# Substitutions in a nanobody directed at a tetratricopeptide repeat protein

The target was a tetratricopeptide repeat protein from Enterobacteriaceae, possibly a single domain of it.

Target sequence: CWTKGTRSVMLDTAVKDCTRAIELSEDTSGPLDSRAMVWFRLGRFEDALADLDAVLAAEPGQAASRFLRAVVLQQLRRDAEAASELKIARRITPSV

Starting nanobody, numbered sequentially rather than by an antibody scheme: EVQLVESGGGLVQAGGSLRLSCVASGIITDDSFLAWYRQPPGNERDWVATIFQGITLYADSVKGRFTVSRDNAKNTLYLQMNSLEPEDTATYYCWDFFKEIWGQGTLVTVSS

All structures and binding outcomes described here were computed, and none was measured.

## Candidate 1

The starting binder, which served as the first reference, received tryptophan in place of Phe52 (CDR2) and methionine in place of Phe98 (CDR3). Phe52 had rested on target Phe40 and Leu68, and Phe98 on target Trp2 and Met37. When introduced into this binder, the pair was predicted to improve binding, and the candidate became the reference.

Trp52 kept the old contacts and also reached target Met37 and Val71, while Met98 retained the partners of Phe98. The larger ring probably covered more of this hydrophobic helical surface, although neither substitution was tested alone.

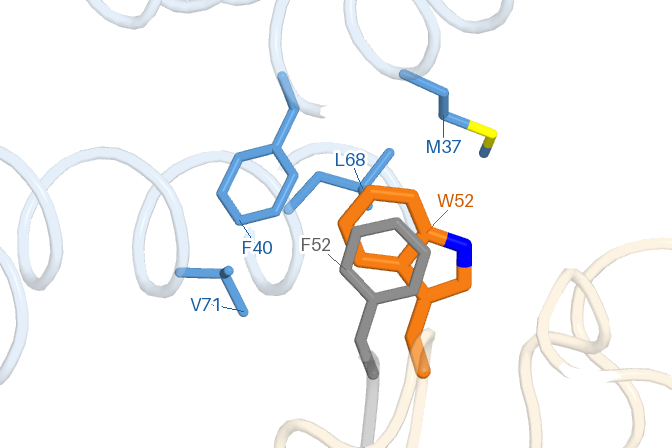
Tryptophan in place of binder Phe52, with the old side chain gray, the new one orange, and target Met37, Phe40, Leu68 and Val71 blue. These views use one predicted model apiece and draw its polar contacts as dashes; the text goes by what most predictions agree on, which may be fewer bonds.

## Candidate 2

CDR2 received serine in place of Thr50, valine in place of Ile55 and tyrosine in place of Leu57. Thr50 had grazed target Phe67, Ile55 had lain against target Phe40 and Val71, and Leu57 against target Phe67, Val71 and Leu86. This mutant was expected to bind far less avidly than the reference and was discarded.

No reliable pose emerged. Shortening residue 55 and enlarging residue 57 may have spoiled the fit around target Val71.

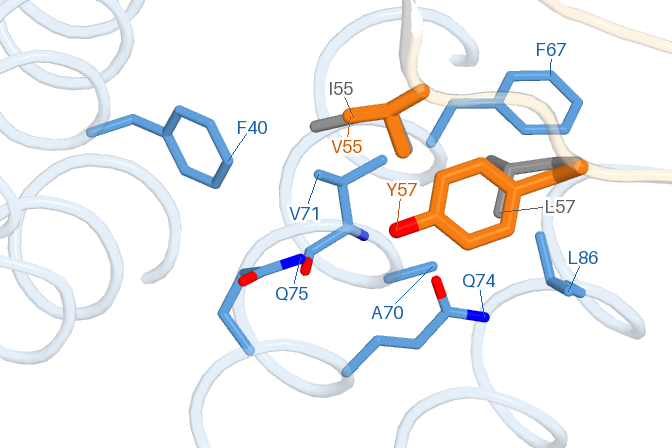
Tyrosine in place of binder Leu57 and valine in place of Ile55, superposed on the reference pose near target Phe40, Phe67, Val71 and Leu86.

## Candidate 3

The substitutions were glycine in place of Asp31 and tyrosine in place of Phe33, both in CDR1, and valine in place of Leu57. Asp31 had touched target Trp2 and formed a salt bridge with target Arg41. Phe33 had contacted target Met37, Ala64, Phe67 and Leu68, next to the patch under Leu57. When these were introduced, predicted binding was greatly weakened, and the reference was kept.

The complex could not be modelled with confidence. Glycine cannot form the salt bridge, and tyrosine would bring a hydroxyl to a nonpolar surface, so either could have contributed.

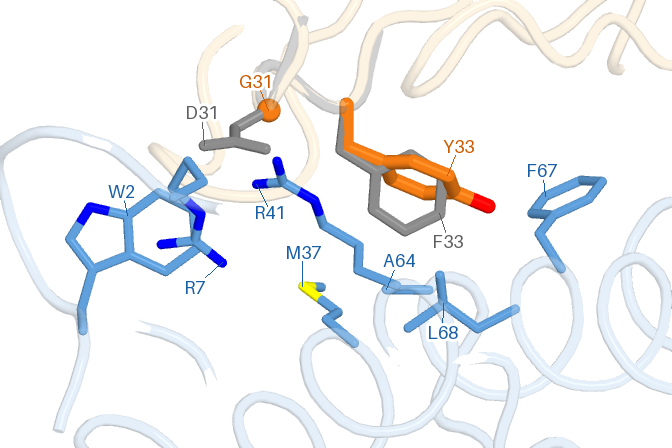
Tyrosine in place of binder Phe33 and glycine in place of Asp31, superposed on the reference pose near target Trp2, Arg41, Ala64, Phe67 and Leu68.

## Candidate 4

CDR1 received tryptophan in place of Asp31, the partner of target Arg41, and isoleucine in place of Phe33, which had spanned target Met37, Ala64, Phe67 and Leu68. In this binder, the pair severely impaired predicted binding and was not retained.

Trp31 spread over target Trp2, Gly5, Thr6, Met37, Val38 and Arg41 and hydrogen-bonded to the Gly5 backbone. Ile33 held only target Phe67 and Leu68. The broader surface apparently did not make up for the lost charge pair, the reduced reach at 33, or both.

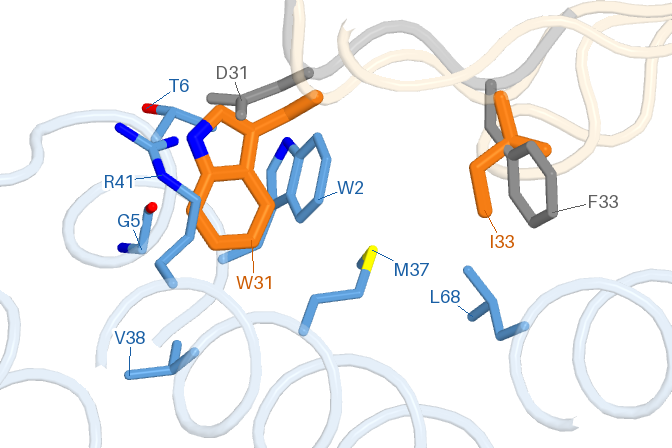
Tryptophan in place of binder Asp31 and isoleucine in place of Phe33, with target Trp2, Gly5, Thr6, Met37, Arg41 and Leu68.

## Candidate 5

This candidate carried isoleucine in place of Trp52 and tyrosine in place of Phe97 (CDR3). Trp52 had covered target Met37, Phe40, Leu68 and Val71, and Phe97 had covered target Ala63, Ala64 and Phe67. The mutant was expected to bind about as well as the reference, which stayed in place.

Ile52 gave up only target Leu68, and Tyr97 kept the contacts of Phe97. Nearby, binder Ile55 gained target Gln75, while binder Leu57 lost target Phe67. Position 52 thus seemed able to accept a nonaromatic hydrophobic side chain.

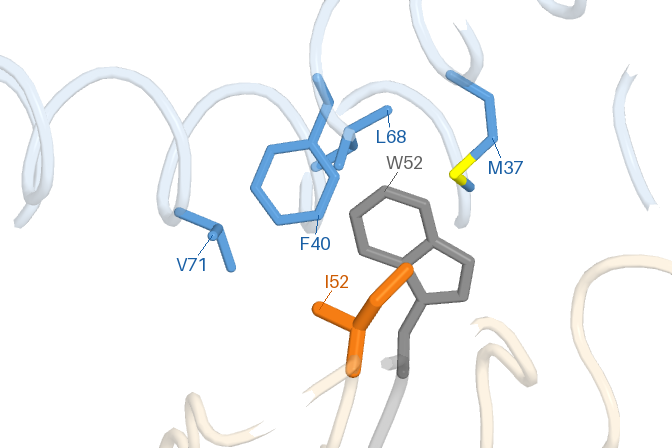
Isoleucine in place of binder Trp52, with target Met37, Phe40, Leu68 and Val71.

## Candidate 6

The binder received histidine in place of Phe33 and methionine in place of Phe97, two rings that had shared target Ala64 and Phe67. With these substitutions, computed binding was sharply weakened, and the reference stood.

No dependable binding mode was found. Polar histidine may have suited this hydrophobic patch poorly, and flexible methionine may not have replaced the flat ring at 97.

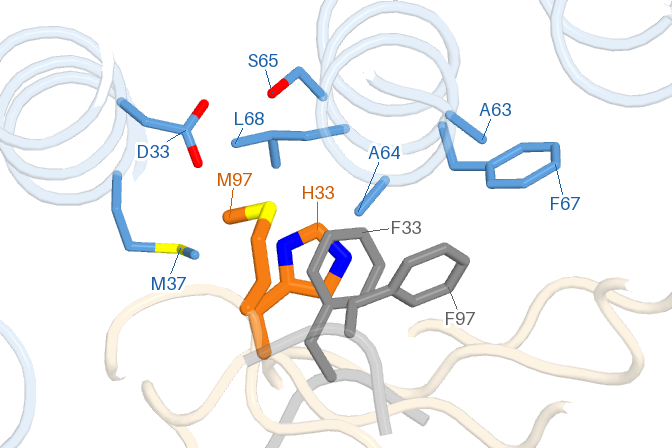
Methionine in place of binder Phe97 and histidine in place of Phe33, with target Met37, Ala63, Ala64, Phe67 and Leu68.

## Candidate 7

CDR2 received phenylalanine in place of Trp52, arginine in place of Gln53 and alanine in place of Leu57. Trp52 and Leu57 had covered the hydrophobic face around target Val71, and Gln53 had leaned on target Arg41. In this binder, the set was predicted to impair binding greatly and was dropped.

The nanobody docked differently, with Phe52 on target Phe67, Ala57 on target Phe40 and Arg53 just brushing target Ala64. The starting design had accommodated Phe52, so likelier causes were the truncation at 57 or a positive charge placed beside target Arg41.

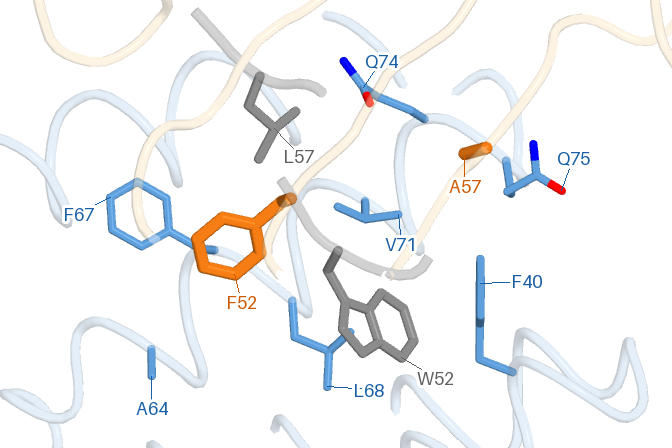
Phenylalanine in place of binder Trp52 and alanine in place of Leu57, with target Phe40, Phe67, Leu68 and Val71.

## Candidate 8

The substitutions were serine in place of Thr29 (CDR1), methionine in place of Phe33 and proline in place of Thr56 (CDR2). Neither threonine had made a lasting target contact, whereas Phe33 had touched target Met37, Ala64, Phe67 and Leu68. The mutant was expected to bind more avidly than the reference and replaced it.

Met33 kept all of these partners but Met37, Ser29 grazed target Thr6, and Pro56 made no stable contact. Binder framework Trp102 gained a hydrogen bond to the backbone of target Ser95. The contacts did not clearly explain the gain, though methionine may have molded to the patch and proline may have stiffened CDR2.

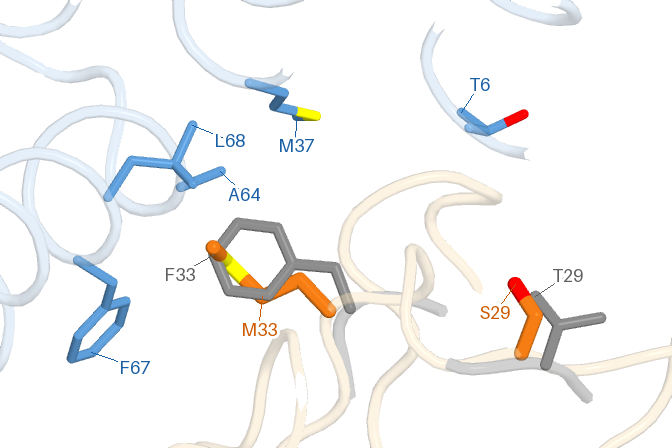
Methionine in place of binder Phe33 and serine in place of Thr29, with target Thr6, Met37, Ala64, Phe67 and Leu68.

## Candidate 9

This candidate carried asparagine in place of Asp31, phenylalanine in place of Tyr58 (CDR2) and leucine in place of Phe97. Asp31 had contacted target Thr6 and Arg41, Tyr58 had skimmed target Leu86, and Phe97 had lain on target Ala63, Ala64 and Phe67. When these entered the reference, predicted binding was greatly weakened, so none was kept.

Asn31 touched target Trp2 and Thr6 but formed no salt bridge. Leu97 lost target Ala63, and Phe58 had no persistent contact. Because asparagine resembles aspartate in shape, the result suggested a role for the charge, though the other substitutions may have contributed.

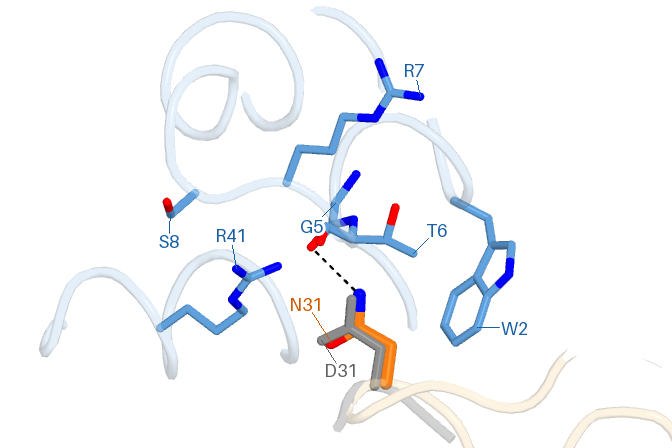
Asparagine in place of binder Asp31, with target Trp2, Thr6 and Arg41.

## Candidate 10

The binder received alanine in place of Ser29, serine in place of Asp31 and isoleucine in place of Thr50. Ser29 and Asp31 had bordered target Thr6, Asp31 had paired with target Arg41, and Thr50 had rested on target Phe67. Together, the substitutions strongly impaired modelled binding and were discarded.

Ala29 and Ser31 made no sustained contact. Ile50 stayed on target Phe67, but binder Leu57 lost that ring. Loss of the salt bridge and a disturbed fit at Phe67 were both plausible causes.

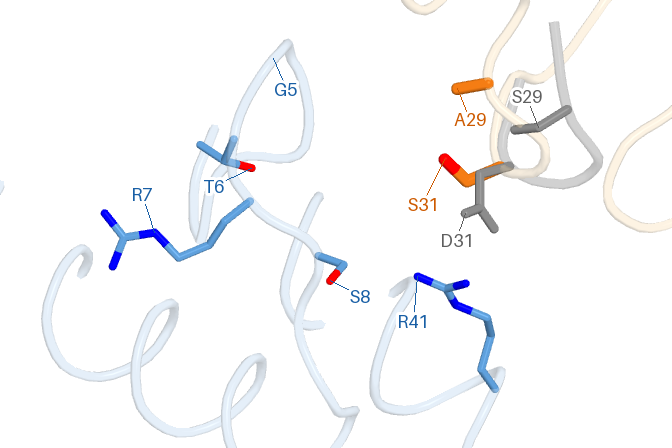
Serine in place of binder Asp31 and alanine in place of Ser29, with target Thr6 and Arg41.

## Candidate 11

The substitutions were tyrosine in place of Asp31, arginine in place of Leu57 and lysine in place of Phe97. Asp31 had paired with target Arg41, while Leu57 and Phe97 had both pressed on target Phe67. The mutant was expected to bind far less avidly than the reference, which was retained.

Its placement on the target was uncertain. Putting positive charges on a hydrophobic face while removing the salt bridge was probably costly.

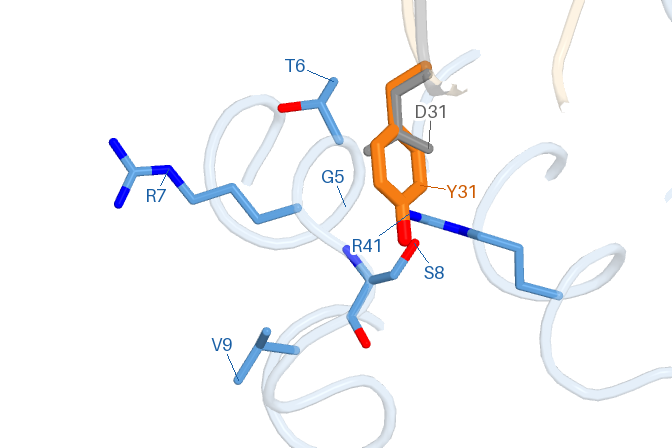
Tyrosine in place of binder Asp31, superposed on the reference pose near target Thr6, Arg7 and Arg41.

## Candidate 12

CDR2 received valine in place of Thr50, which had touched target Phe67, and aspartate in place of Ile55, which had touched target Phe40 and Val71. On their introduction, predicted binding was much weakened, and the reference was unchanged.

Val50 kept its partner, but Asp55 only skimmed target Gln75. Binder Leu57 lost target Phe67, and binder Trp102 lost its hydrogen bond to target Ser95 while gaining contact with Thr93. A carboxylate was probably a poor match for the nonpolar site at 55.

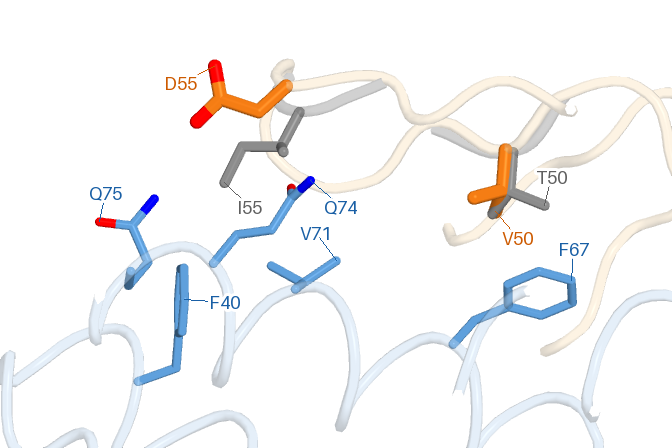
Aspartate in place of binder Ile55 and valine in place of Thr50, with target Phe40, Phe67, Val71 and Gln75.

## Candidate 13

This candidate carried phenylalanine in place of Ile55 and, in CDR3, tyrosine in place of Trp95 and arginine in place of Lys99. Ile55 had rested on target Phe40 and Val71, Trp95 on target Pro94, and Lys99 had made no regular contact. In this binder, the set was predicted to improve binding, and the candidate became the reference.

Phe55 extended to target Gln75 while keeping the old contacts, Tyr95 remained on Pro94, and Arg99 had no stable partner. Binder Asp31, Leu57 and Phe97 gained target Trp2, Ala70 and Pro94, respectively. Fuller coverage at 55 and closer seating of CDR3 may both have helped.

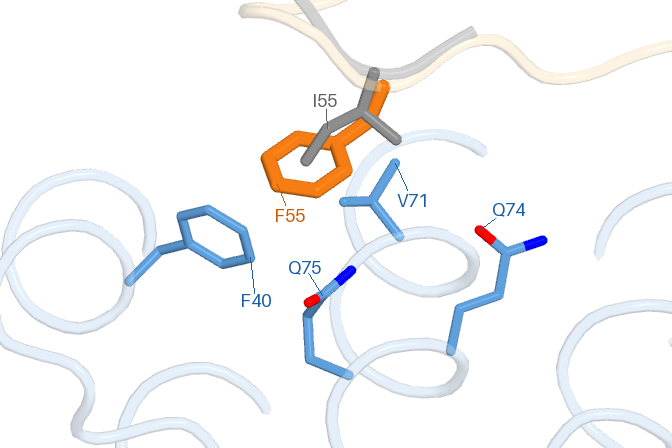
Phenylalanine in place of binder Ile55, with target Phe40, Val71, Gln74 and Gln75.

## Candidate 14

The binder received leucine in place of Thr50, tyrosine in place of Leu57 and proline in place of Tyr95. Thr50 had contacted target Phe67, Leu57 target Phe67, Ala70, Val71 and Leu86, and Tyr95 target Pro94. The mutant was expected to bind much less avidly than the reference and was set aside.

No credible pose was obtained. The larger side chains may have crowded target Phe67, and proline may have distorted the base of CDR3.

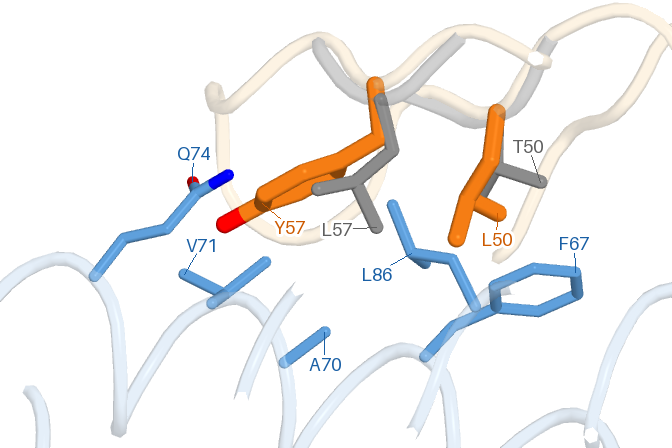
Tyrosine in place of binder Leu57 and leucine in place of Thr50, superposed on the reference pose near target Phe67, Ala70, Val71 and Leu86.

## Candidate 15

CDR2 received tryptophan in place of Phe55 and asparagine in place of Leu57. Phe55 had covered target Phe40, Val71 and Gln75, and Leu57 the adjoining surface out to target Leu86. When both were introduced, computed binding was greatly weakened, and the reference stood.

The binder shifted to another pose, with Trp55 on target Met37, Phe40 and Arg41 and Asn57 on target Gln75. The polar amide probably could not replace leucine as a hydrophobic anchor, and tryptophan may have been too bulky.

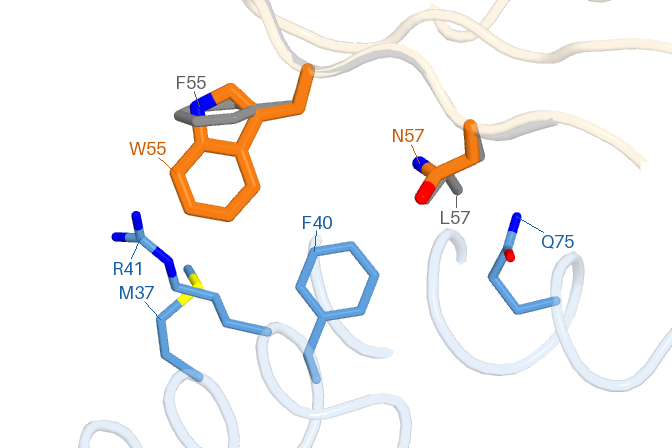
Asparagine in place of binder Leu57 and tryptophan in place of Phe55, with the earlier binder superposed on this candidate's pose near target Met37, Phe40, Arg41 and Gln75.

## Candidate 16

The substitutions were proline in place of Asp31, aspartate in place of Tyr58 and tyrosine in place of Phe97. Asp31 had contacted target Trp2, Thr6 and Arg41, Tyr58 had brushed target Leu86, and Phe97 had touched target Ala64, Phe67 and Pro94. In this binder, they were predicted to impair binding severely and were not kept.

The model settled on no trustworthy pose. Tyr97 had been tolerated in candidate 5, so the missing salt bridge, a constrained CDR1 or the new charge at 58 seemed likelier causes.

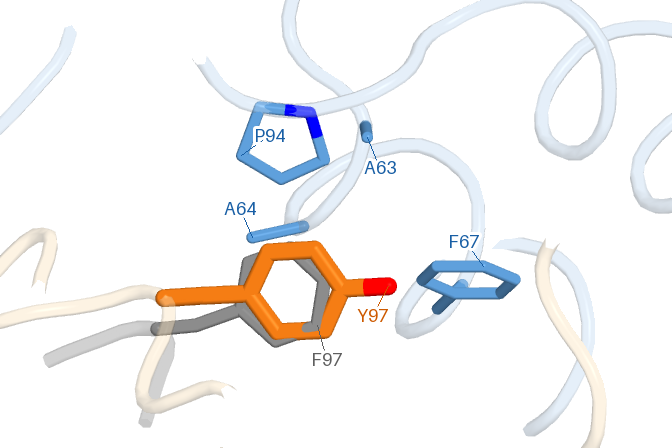
Tyrosine in place of binder Phe97, superposed on the reference pose near target Ala63, Ala64, Phe67 and Pro94.

## Candidate 17

This candidate carried serine in place of Asp31, glutamine in place of Phe55 and tyrosine in place of Phe97. The original residues had engaged target Arg41, the Phe40 and Val71 patch, and the surface around Phe67, respectively. The mutant was expected to bind far less avidly than the reference and was dropped.

The docking was unresolved. Giving up both the charge pair and the hydrophobic side chain at 55 probably mattered more than the added hydroxyl at 97.

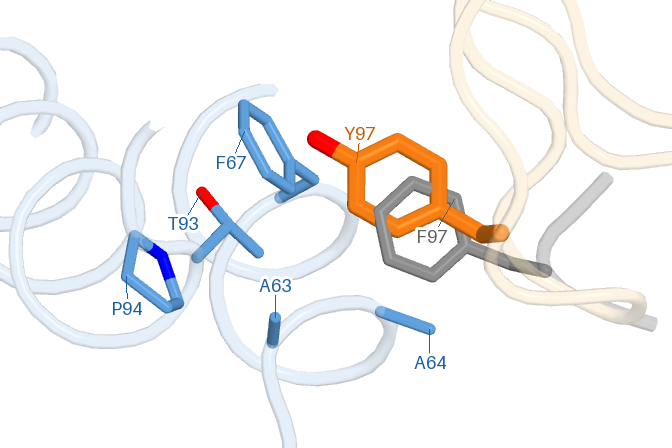
Tyrosine in place of binder Phe97, with target Ala63, Ala64, Phe67, Thr93 and Pro94.

## Candidate 18

The binder received histidine in place of Asp31, the partner of target Arg41, and asparagine in place of Tyr95, which had lain on target Pro94. With this pair, predicted binding was weakened, and the reference was kept.

His31 touched target Trp2, Gly5, Thr6 and Met37 and hydrogen-bonded to the Gly5 backbone, but the salt bridge was gone. Asn95 scarcely reached Pro94. Binder Arg45 lost its contacts with target Thr93 and Val96, and binder Phe55 lost target Gln75, although binder Trp102 gained a hydrogen bond to the Pro94 backbone. The new bonds apparently did not offset these losses.

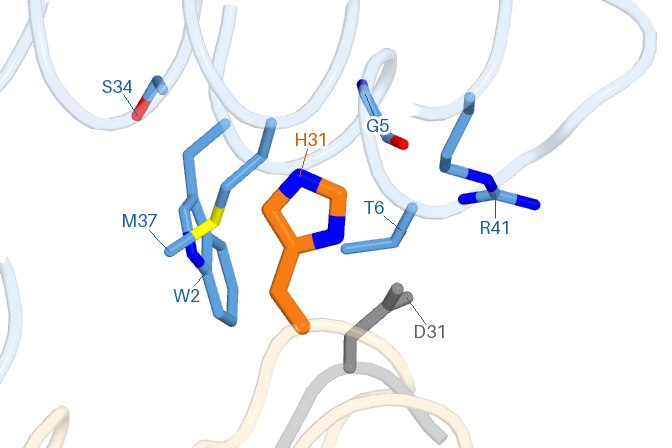
Histidine in place of binder Asp31, with target Trp2, Gly5, Thr6, Met37 and Arg41.

## Final design and preferences of the target

Candidate 13 was the best design, with a confidently modelled interface and predicted binding far better than that of the start. It carried Trp52 and Met98 from candidate 1, Ser29, Met33 and Pro56 from candidate 8, and its own Phe55, Tyr95 and Arg99.

Final sequence: EVQLVESGGGLVQAGGSLRLSCVASGIISDDSMLAWYRQPPGNERDWVATIWQGFPLYADSVKGRFTVSRDNAKNTLYLQMNSLEPEDTATYYCYDFMREIWGQGTLVTVSS

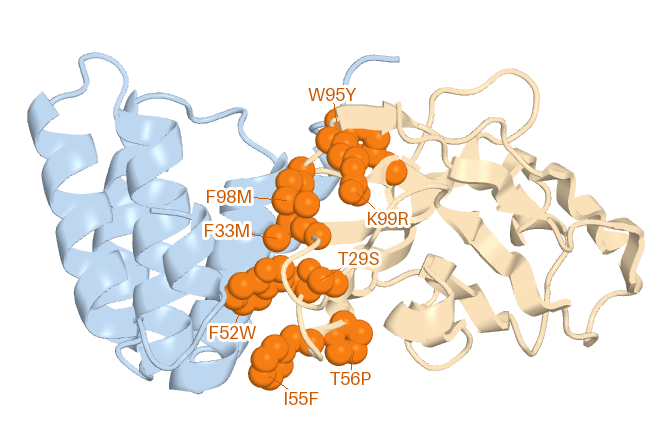
The final complex, with the target pale blue, the binder pale orange and the side chains that differ from the start as orange spheres.

The predictions favored hydrophobic coverage of the target helices bearing Phe40, Phe67, Leu68, Val71 and Leu86. On the binder, this meant methionine or phenylalanine at 33, tryptophan or possibly isoleucine at 52, phenylalanine at 55, leucine at 57 and an aromatic ring at 97. They also favored Asp31 opposite target Arg41, the small Thr50 beside target Phe67, and an aromatic residue at 95 on target Pro94. The binder framework, which was never varied at these sites, added a salt bridge from Asp46 to target Arg90, packing by Trp47 on target Phe67, Leu86 and Arg90, and contacts from Tyr37, Arg45 and Trp102 to the target's terminal loop.

The predictions disfavored polar or charged side chains on the hydrophobic face, and every candidate that replaced binder Asp31, Thr50 or Leu57 fared worse, even when it gained contacts. Because substitutions were always combined, these preferences remained inferences from recurring patterns.